# Fitting an antibody to a patch of oil and charge

How does a protein cover a greasy patch that has positive charges right beside it? Hydrocarbon side chains favor burial, while arginines need water or polar partners, so a binder must accommodate both within a small area. This site on hydroxymyristoyl-ACP dehydratase, from a Flavobacteriales bacterium, poses just that problem.

Target sequence: MDAACRSLFHVETFAPLTEGRGWQARAVMNEQHPILQGHFPDRPVMPGVAMVQLAGALLSRGLGRPVHLRSSRVIKFLSPLEPATGTVLDLTLRVTGEEGDSVTCDVSGSCGDRAVFSIKGGFGPLPA

Starting antibody Fv: VH: QVQLKQSGPGLVQPSQSLSITCTVSGFSLTDYFVHWVRQSPGKGLEWLGVIWEFGDKTYNTPFTSRLSINKDNSKSQVFFKMNSLQSNDTAIYYCARGGEYDYRAFAYWGQGTLVTVSA VL: DILLTQSPVILSVSPGERVSFSCRASQSVSKYLHWYQQRTNGSPRLLIKYASKLESGIPSRFSGSGSGTDFTLSINSVESEDIADYYCQQSGQEIYTFGAGTKLELK

Modelled complex:
């Protein structure tokens, strides 16, 4: 699944937030990806798990260490991400807490003005 | 176990391009990022850049116009190319990787490639 | 870019002595500062990460402290194998930088 996320997106920009601890990124969908061509042939849709994995990977880059979503208070998929309505996903990752090797993070993803998904959850290393 | 092995020439002509291949073992390039650092008498240790997992790169500002870092995950290889070499580019060039849980502190280093740009 | 200033340029000490290396950043890097040892003809060797965390396999005589702009590497009892150059490196910004180094030599 990590491999699917890495072939589904190309990241154009990745930068710290102007205020607070966190990062903002622009990711562009590979709309020719086989998963998008065959998953819903009439109306291809980006899998939600791929967007969650993208958030984890970008948070890992920002933190400088590997983390994965381990717990969530809220995960919302607010609208589908589809090639027909836009191929650009803008993400904001805000660190809201840190304990040991884990962080709590608010993630939002949008396509233009349209909210696509959000996560309020804990991210940390996988068990050894 | 974790190893970074570097190729490359010892002597390069002025204005030519430098190419170094870093071949890695003991880990996957999908999980860890290989950075490039050089060490010269004039400027000491300089971080040069990195290629990230989503195809984007970060290059140190002075090198943006002439540096190209690429990788082939299936071959476990990272390719460093720098164009338009001058005498002050004479340096030892290293590829380096962070620790298991630390992308930014370089726990593993290649053996270095001495690059001499003749006058 | 963040400038890292290491001092002194050369430390001359006797075996068994305590020694401290200074690294100062031109602006805060929080705890994102790392220390390396480089012996003659060797690649850099990571000693300390995140200001104070000892890297696995590094002798406990090495320690690090500091935060923000002022950082210290210490060896509490210098041994002959510690003859080397020592560098600090910051990762608090997108572009990483290194200090110019401090040479440790024994009298």
């Amino acid at each position: 699944m990590d491999a699917a996320c890495r072939s589904l997106f190309h990241v154009e920009t990745f930068a710290p937030l102007t205020e607070g601890r966190g990062w903002q990124a622009r990711a562009v969908m590979n709309e020719q990806h086989p998963i998008l061509q065959g998953h819903f042939p009439d109306r291809p849709v980006m899998p939600g798990v791929a967007m969650v994995q993208l958030a984890g990977a970008l948070l890992s880059r920002g933190l400088g260490r590997p983390v994965h979503l381990r717990s969530s208070r809220v995960i919302k998929f607010l609208s589908p991400l589809e090639p027909a309505t836009g191929t650009v996903l803008d993400l904001t990752l805000r660190v809201t807490g840190e304990e040991g090797d884990s962080v709590t993070c608010d993630v939002s993803g949008s396509c233009g003005d349209r909210a696509v998904f959000s996560i309020k959850g804990g991210f940390g290393p996988l068990p050894a | 176990q974790v190893q970074l092995k570097q190729s490359g020439p010892g002597l390069v002509q002025p204005s030519q391009s430098l190419s170094i291949t870093c071949t890695v073992s003991g880990f996957s390039l999908t999980d860890y990022f290989v950075h490039w650092v050089r060490q010269s008498p004039g400027k000491g240790l300089e971080w040069l850049g990195v290629i990230w997992e989503f195809g984007d790169k970060t290059y140190n500002t002075p090198f943006t116009s002439r540096l190209s870092i690429n990788k082939d995950n299936s071959k476990s290889q990272v390719f460093f190319k720098m164009n338009s070499l001058q005498s002050n580019d004479t340096a030892i060039y290293y590829c380096a990787r962070g620790g298991e849980y630390d992308y930014r502190a370089f726990a593993y280093w290649g053996q270095g490639t001495l690059v001499t740009v003749s006058a | 870019d963040i400038l890292l200033t290491q001092s002194p340029v050369i430390l001359s000490v006797s075996p068994g002595e305590r020694v401290s290396f200074s690294c100062r950043a031109s602006q805060s890097v929080s705890k994102y500062l790392h220390w390396y040892q480089q012996r003659t003809n060797g690649s850099p060797r990571l000693l300390i990460k995140y200001a104070s965390k000892l890297e696995s396999g590094i002798p406990s005589r090495f320690s690090g402290s500091g935060s923000g702009t002022d950082f210290t590497l210490s060896i509490n009892s210098v041994e002959s194998e510690d003859i080397a150059d020592y560098y600090c490196q910051q990762s608090g910004q997108e572009i990483y930088t290194f200090g110019a180094g401090t040479k440790l030599e024994l009298k």

HC and LC denote the heavy and light chains, each numbered sequentially rather than by an antibody scheme. All structures and effects on binding here are computational judgments from a model of the interface, not measurements.

At the start, HC Phe54 in CDR-H2 sits among the target's hydrophobic residues, while HC Glu53 and HC Asp56 form salt bridges with target Arg61. CDR-H3 lies along the target's Gly64–Pro66 loop. Each variant is built on the best design so far, called the template.

## CDR-H3 and the target loop

Does HC Tyr101→Ser make this antibody a better binder?

Prediction: Yes, it does. The tyrosine rests against target Pro66, whereas serine only brushes target Gly64, Arg65 and Pro66. Contacts alone do not explain the gain, though a smaller side chain may let the loop settle more comfortably. HC Ser101 joins the template.

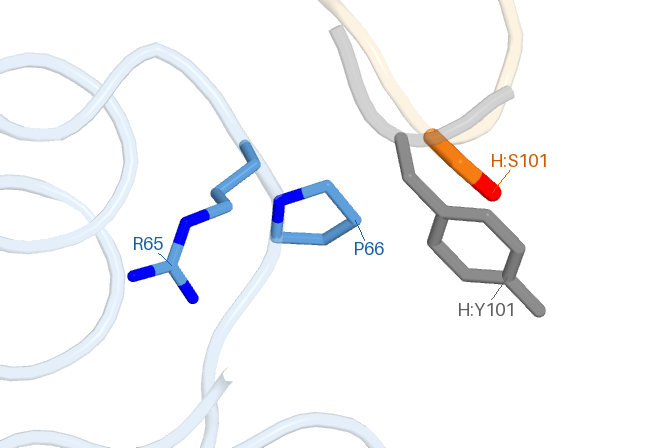
HC Tyr101→Ser beside target Arg65 and Pro66, with the old side chain in gray, the new one in orange and target residues in blue. In every panel, a dashed line is a polar contact in that particular model; the text goes by what most predictions agree on, which may be fewer bonds.

Would you expect HC Asp102→Tyr to help the antibody engage the target?

Prediction: No, it should hinder engagement severely. The aspartate just grazes target Gly64. With tyrosine, the antibody binds in a different orientation, where the new residue lies against target Leu63, Arg65, Val67 and Val103 and hydrogen-bonds with target Arg21 and the backbone of target Asp101. These new contacts apparently cannot make up for leaving the original arrangement. The template keeps its aspartate.

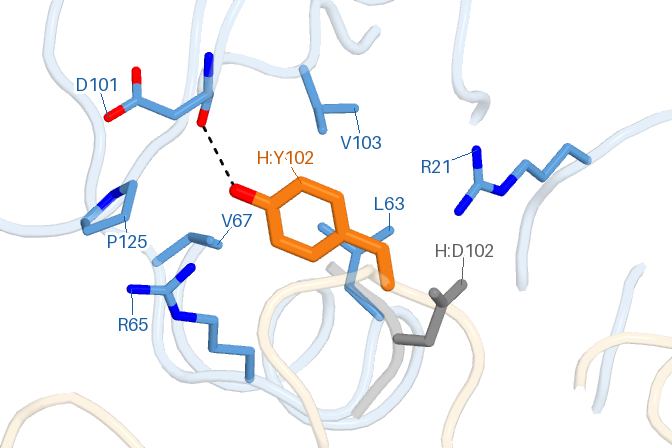
HC Asp102→Tyr near target Arg21, Leu63, Arg65, Val67, Asp101 and Val103, with the old binder laid onto the new pose.

## CDR-H2 and its surroundings

Is HC Phe54→Ile a gain-of-affinity substitution?

Prediction: No, computed affinity falls sharply. The phenylalanine nestles among target Arg6, Phe9, Val11, Leu54, Ala57 and Leu58, and its backbone hydrogen-bonds to target His10. With isoleucine, no reliable binding arrangement emerges. A shorter side chain that branches near the backbone probably cannot fill the space the ring occupies, and the edit is dropped.

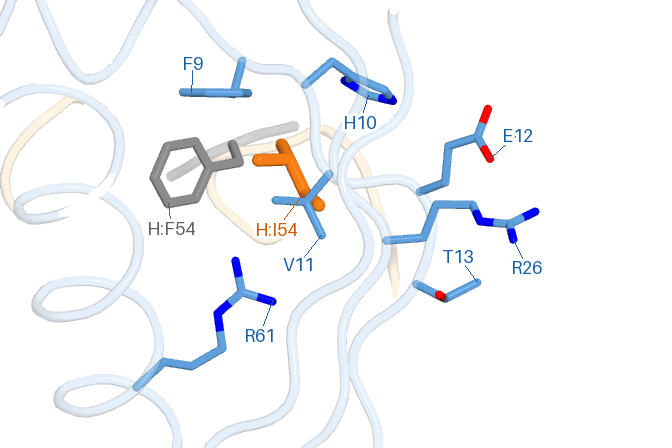
HC Phe54→Ile laid onto the template's pose, near target Phe9, His10, Val11 and Arg61.

Does HC Phe54→Leu weaken or strengthen the antibody's grip?

Prediction: It greatly weakens the modelled grip. Leucine branches farther out than isoleucine, yet the ring's contacts again give way to an uncertain placement. Hydrophobicity alone seems insufficient here, which suggests that the size and flat face of phenylalanine matter. The template is unchanged.

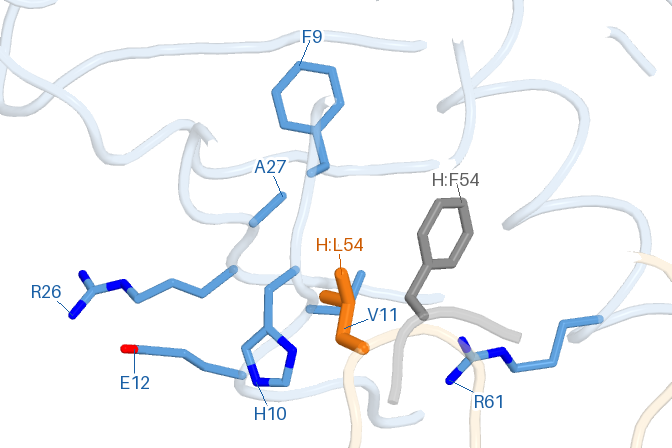
HC Phe54→Leu laid onto the template's pose, near target Phe9, His10, Val11 and Arg61.

Does HC Gly55→Arg make for a better binder?

Prediction: No, a far worse one. The glycine lightly touches target His10, and the arginine variant cannot be placed with confidence. Glycine permits backbone turns that other residues find difficult, so a large side chain could distort or crowd the loop next to HC Phe54. Glycine stays.

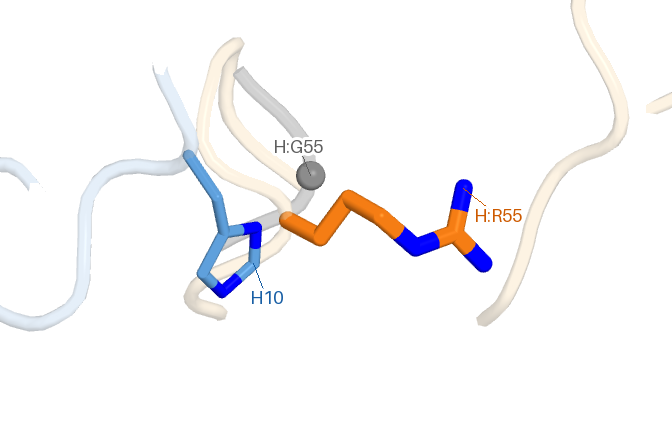
HC Gly55→Arg laid onto the template's pose, beside target His10.

Would you expect HC Lys57→Ser/LC Glu94→Asp to help engagement?

Prediction: Yes, the pair should help. HC position 57 has no lasting target contact before or after. LC Glu94 has none either, while its replacement skims target Pro16. Elsewhere, HC Thr30 gains packing against target Arg6. The benefit may be indirect, and neither edit can be credited alone. Both enter the template.

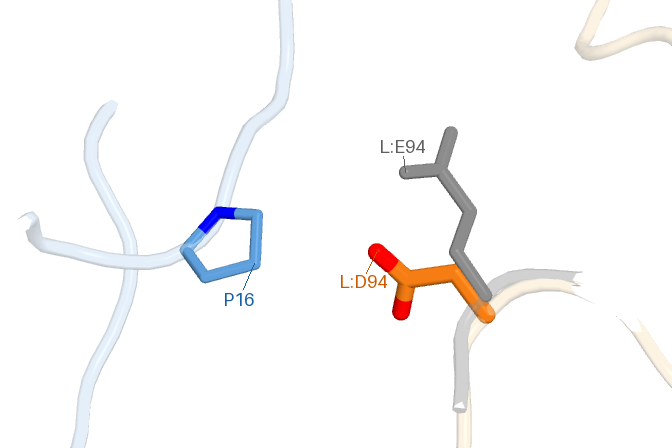
LC Glu94→Asp beside target Pro16.

Is HC Phe54→Leu/HC Asp102→Gln a gain-of-affinity combination?

Prediction: No, expected affinity drops steeply. The template has HC Phe54 seated in the hydrophobic patch and HC Asp102 near target Gly64, but the variant finds no dependable pose. Leucine was already very damaging alone, so this says little about glutamine beyond its failure to rescue the design. Neither edit is kept.

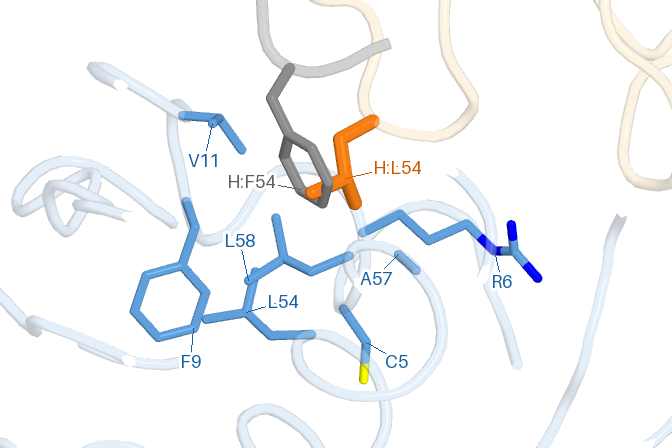
HC Phe54→Leu with target Cys5, Arg6, Phe9, Val11, Leu54, Ala57 and Leu58.

## Around target Arg61

Does HC Phe33→Leu loosen or tighten the hold on the target?

Prediction: It loosens the modelled hold considerably. This CDR-H1 ring leans on target Arg61, and with leucine the complex has no convincing arrangement. An aromatic face can lie along an arginine and interact with its charge, an ability that leucine lacks and that may matter here. The template retains the ring.

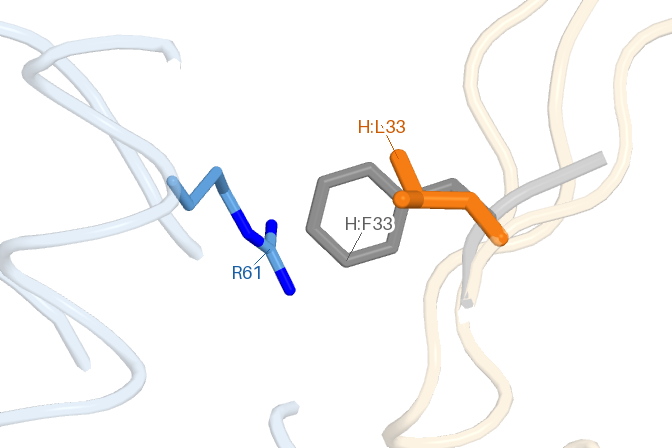
HC Phe33→Leu beside target Arg61.

Does HC Gly55→Leu give a better binder?

Prediction: No, a worse one. In place of glycine's light touch on target His10, leucine presses against target Val11 and Ala57, but the antibody sits differently. Both a charged and an oily replacement have now fared poorly, pointing to a need for small size or backbone freedom. The edit is set aside.

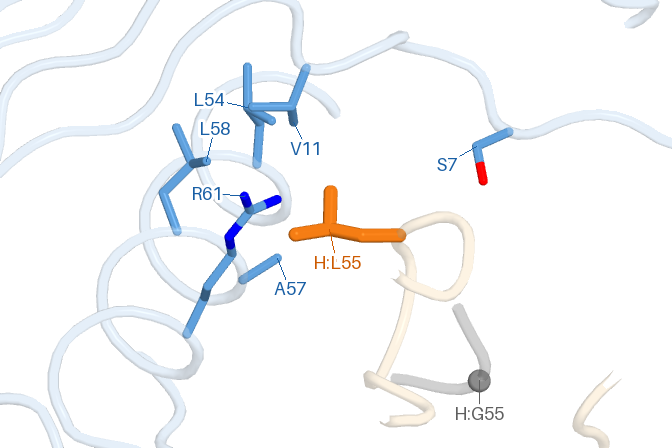
HC Gly55→Leu near target Val11, Leu54, Ala57, Leu58 and Arg61, with the old binder laid onto the new pose.

Would you expect HC Phe33→Tyr to help the antibody engage?

Prediction: Yes, it should help. Tyrosine preserves the packing against target Arg61 and adds a hydrogen bond to that residue's backbone. HC Tyr103 loses its packing on target Ser60, but the added bond plausibly outweighs this. HC Tyr33 is carried forward.

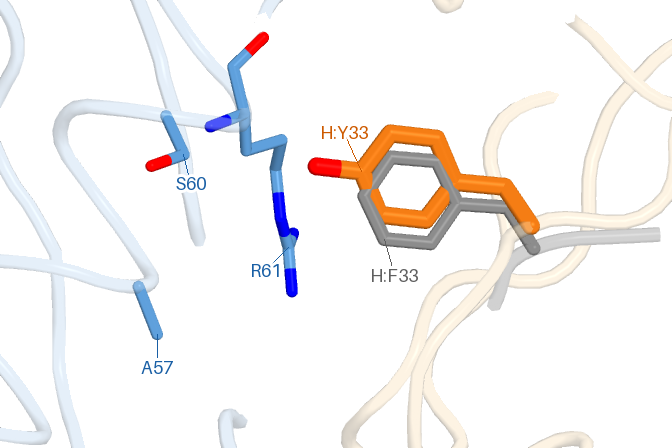
HC Phe33→Tyr with target Ala57, Ser60 and Arg61.

## The rim of the interface

On this updated template, is HC Asp102→Tyr a gain-of-affinity substitution?

Prediction: No, predicted affinity is again much lower. The glancing contact with target Gly64 gives way to the same partners as before, including target Arg21, Leu63 and Asp101, in an altered pose. The intervening edits have not made tyrosine acceptable, and aspartate remains.

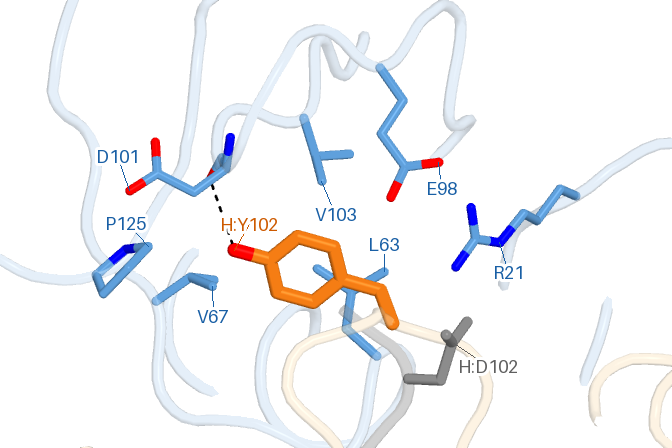
HC Asp102→Tyr near target Arg21, Leu63, Val67, Asp101 and Val103, with the old binder laid onto the new pose.

Does HC Asp31→Ser weaken or strengthen the grip?

Prediction: Neither, the computed grip is essentially unchanged. Both residues make only faint contact with target Arg6. An acid near an arginine can look important, but this one forms no steady salt bridge, so there is probably little to lose. The template keeps HC Asp31.

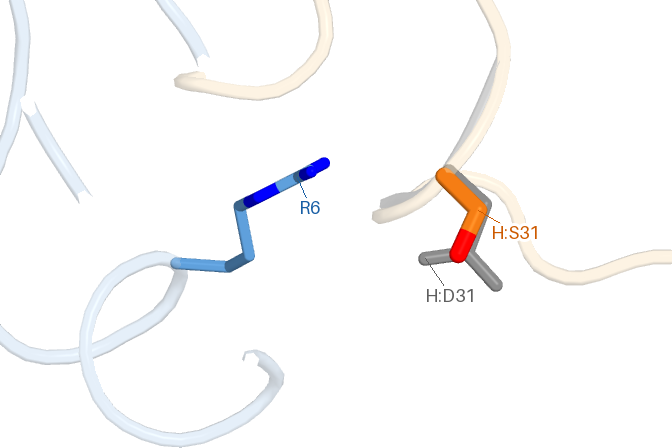
HC Asp31→Ser beside target Arg6.

Does HC Tyr32→His/HC Asp102→Tyr make the antibody a better binder?

Prediction: No, a much worse one. Neither residue at HC position 32 contacts the target consistently, and HC position 102 trades a slight touch on target Gly64 for one on target Asp101. The pose shifts, costing HC Thr30 its packing on target Arg6, HC Tyr33 its hydrogen bond to target Arg61, and HC Phe54 its contact with target Phe9. HC Tyr102 is the likely culprit given its effect alone, although histidine may contribute. Both edits are discarded.

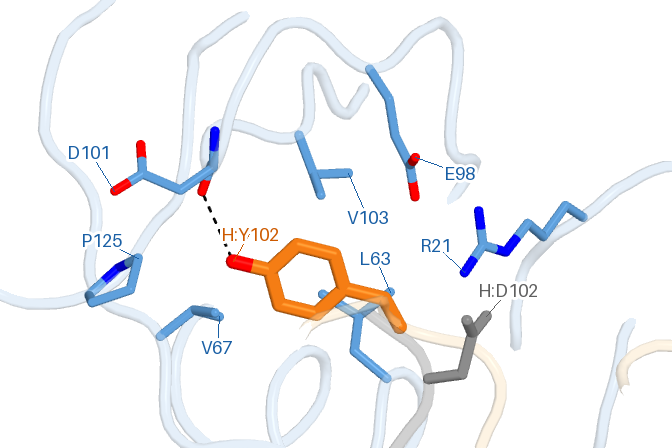
HC Asp102→Tyr near target Arg21, Leu63, Glu98 and Asp101, with the old binder laid onto the new pose.

Would you expect LC Tyr32→Asn to help engagement?

Prediction: No, engagement seems unaffected. This CDR-L1 position makes no sustained contact with the target as either residue, which probably explains the indifference. The template stays as it is.

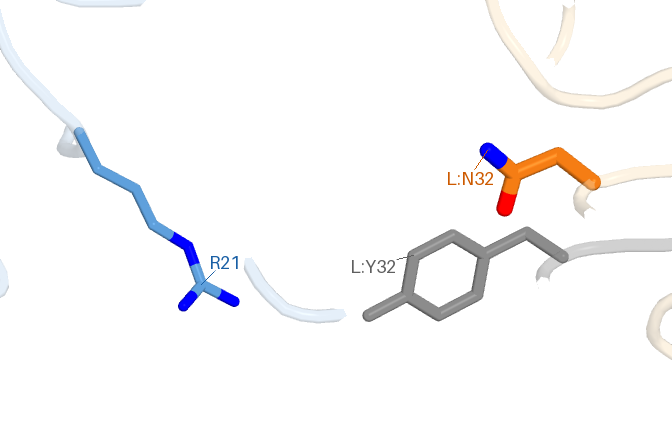
LC Tyr32→Asn with target Arg21.

## The whole interface

The best design carries HC Phe33→Tyr/HC Lys57→Ser/HC Tyr101→Ser/LC Glu94→Asp. It is predicted to bind far better than the starting antibody, with a confidently modelled interface.

Final sequence: VH: QVQLKQSGPGLVQPSQSLSITCTVSGFSLTDYYVHWVRQSPGKGLEWLGVIWEFGDSTYNTPFTSRLSINKDNSKSQVFFKMNSLQSNDTAIYYCARGGESDYRAFAYWGQGTLVTVSA VL: DILLTQSPVILSVSPGERVSFSCRASQSVSKYLHWYQQRTNGSPRLLIKYASKLESGIPSRFSGSGSGTDFTLSINSVESEDIADYYCQQSGQDIYTFGAGTKLELK

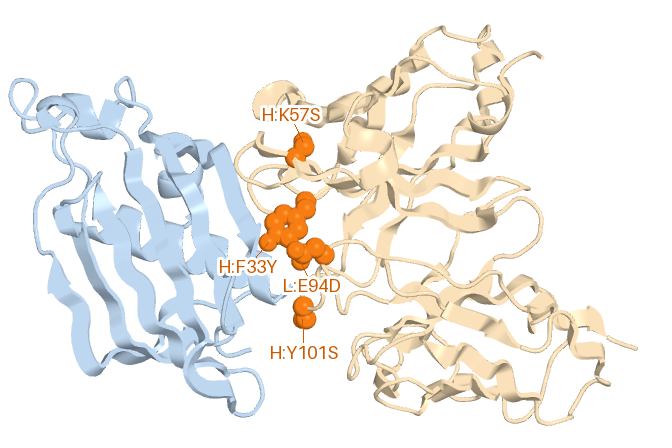
The final complex, with the target in pale blue, the binder in pale orange and side chains that differ from the start as orange spheres.

The predictions favor a binder that meets the oil and the charge with separate side chains. HC Phe54 fills the hydrophobic patch. Target Arg61 receives salt bridges from HC Glu53 and HC Asp56, and aromatic packing from HC Trp52 and HC Tyr33, which also bonds to its backbone. On either side, HC Thr30 holds target Arg6, while HC Tyr103 and HC Arg104 hydrogen-bond to the target backbone where the helix runs into the loop.

Nearby, the predictions prefer serine to tyrosine at HC position 101, and favor HC Ser57 with LC Asp94 as a pair. They argue against aliphatic replacements for the rings at HC positions 33 and 54, bulky residues in place of HC Gly55, and tyrosine in place of HC Asp102. That glycine and aspartate hardly touch the target, yet enlarging either can change how the whole antibody is predicted to sit.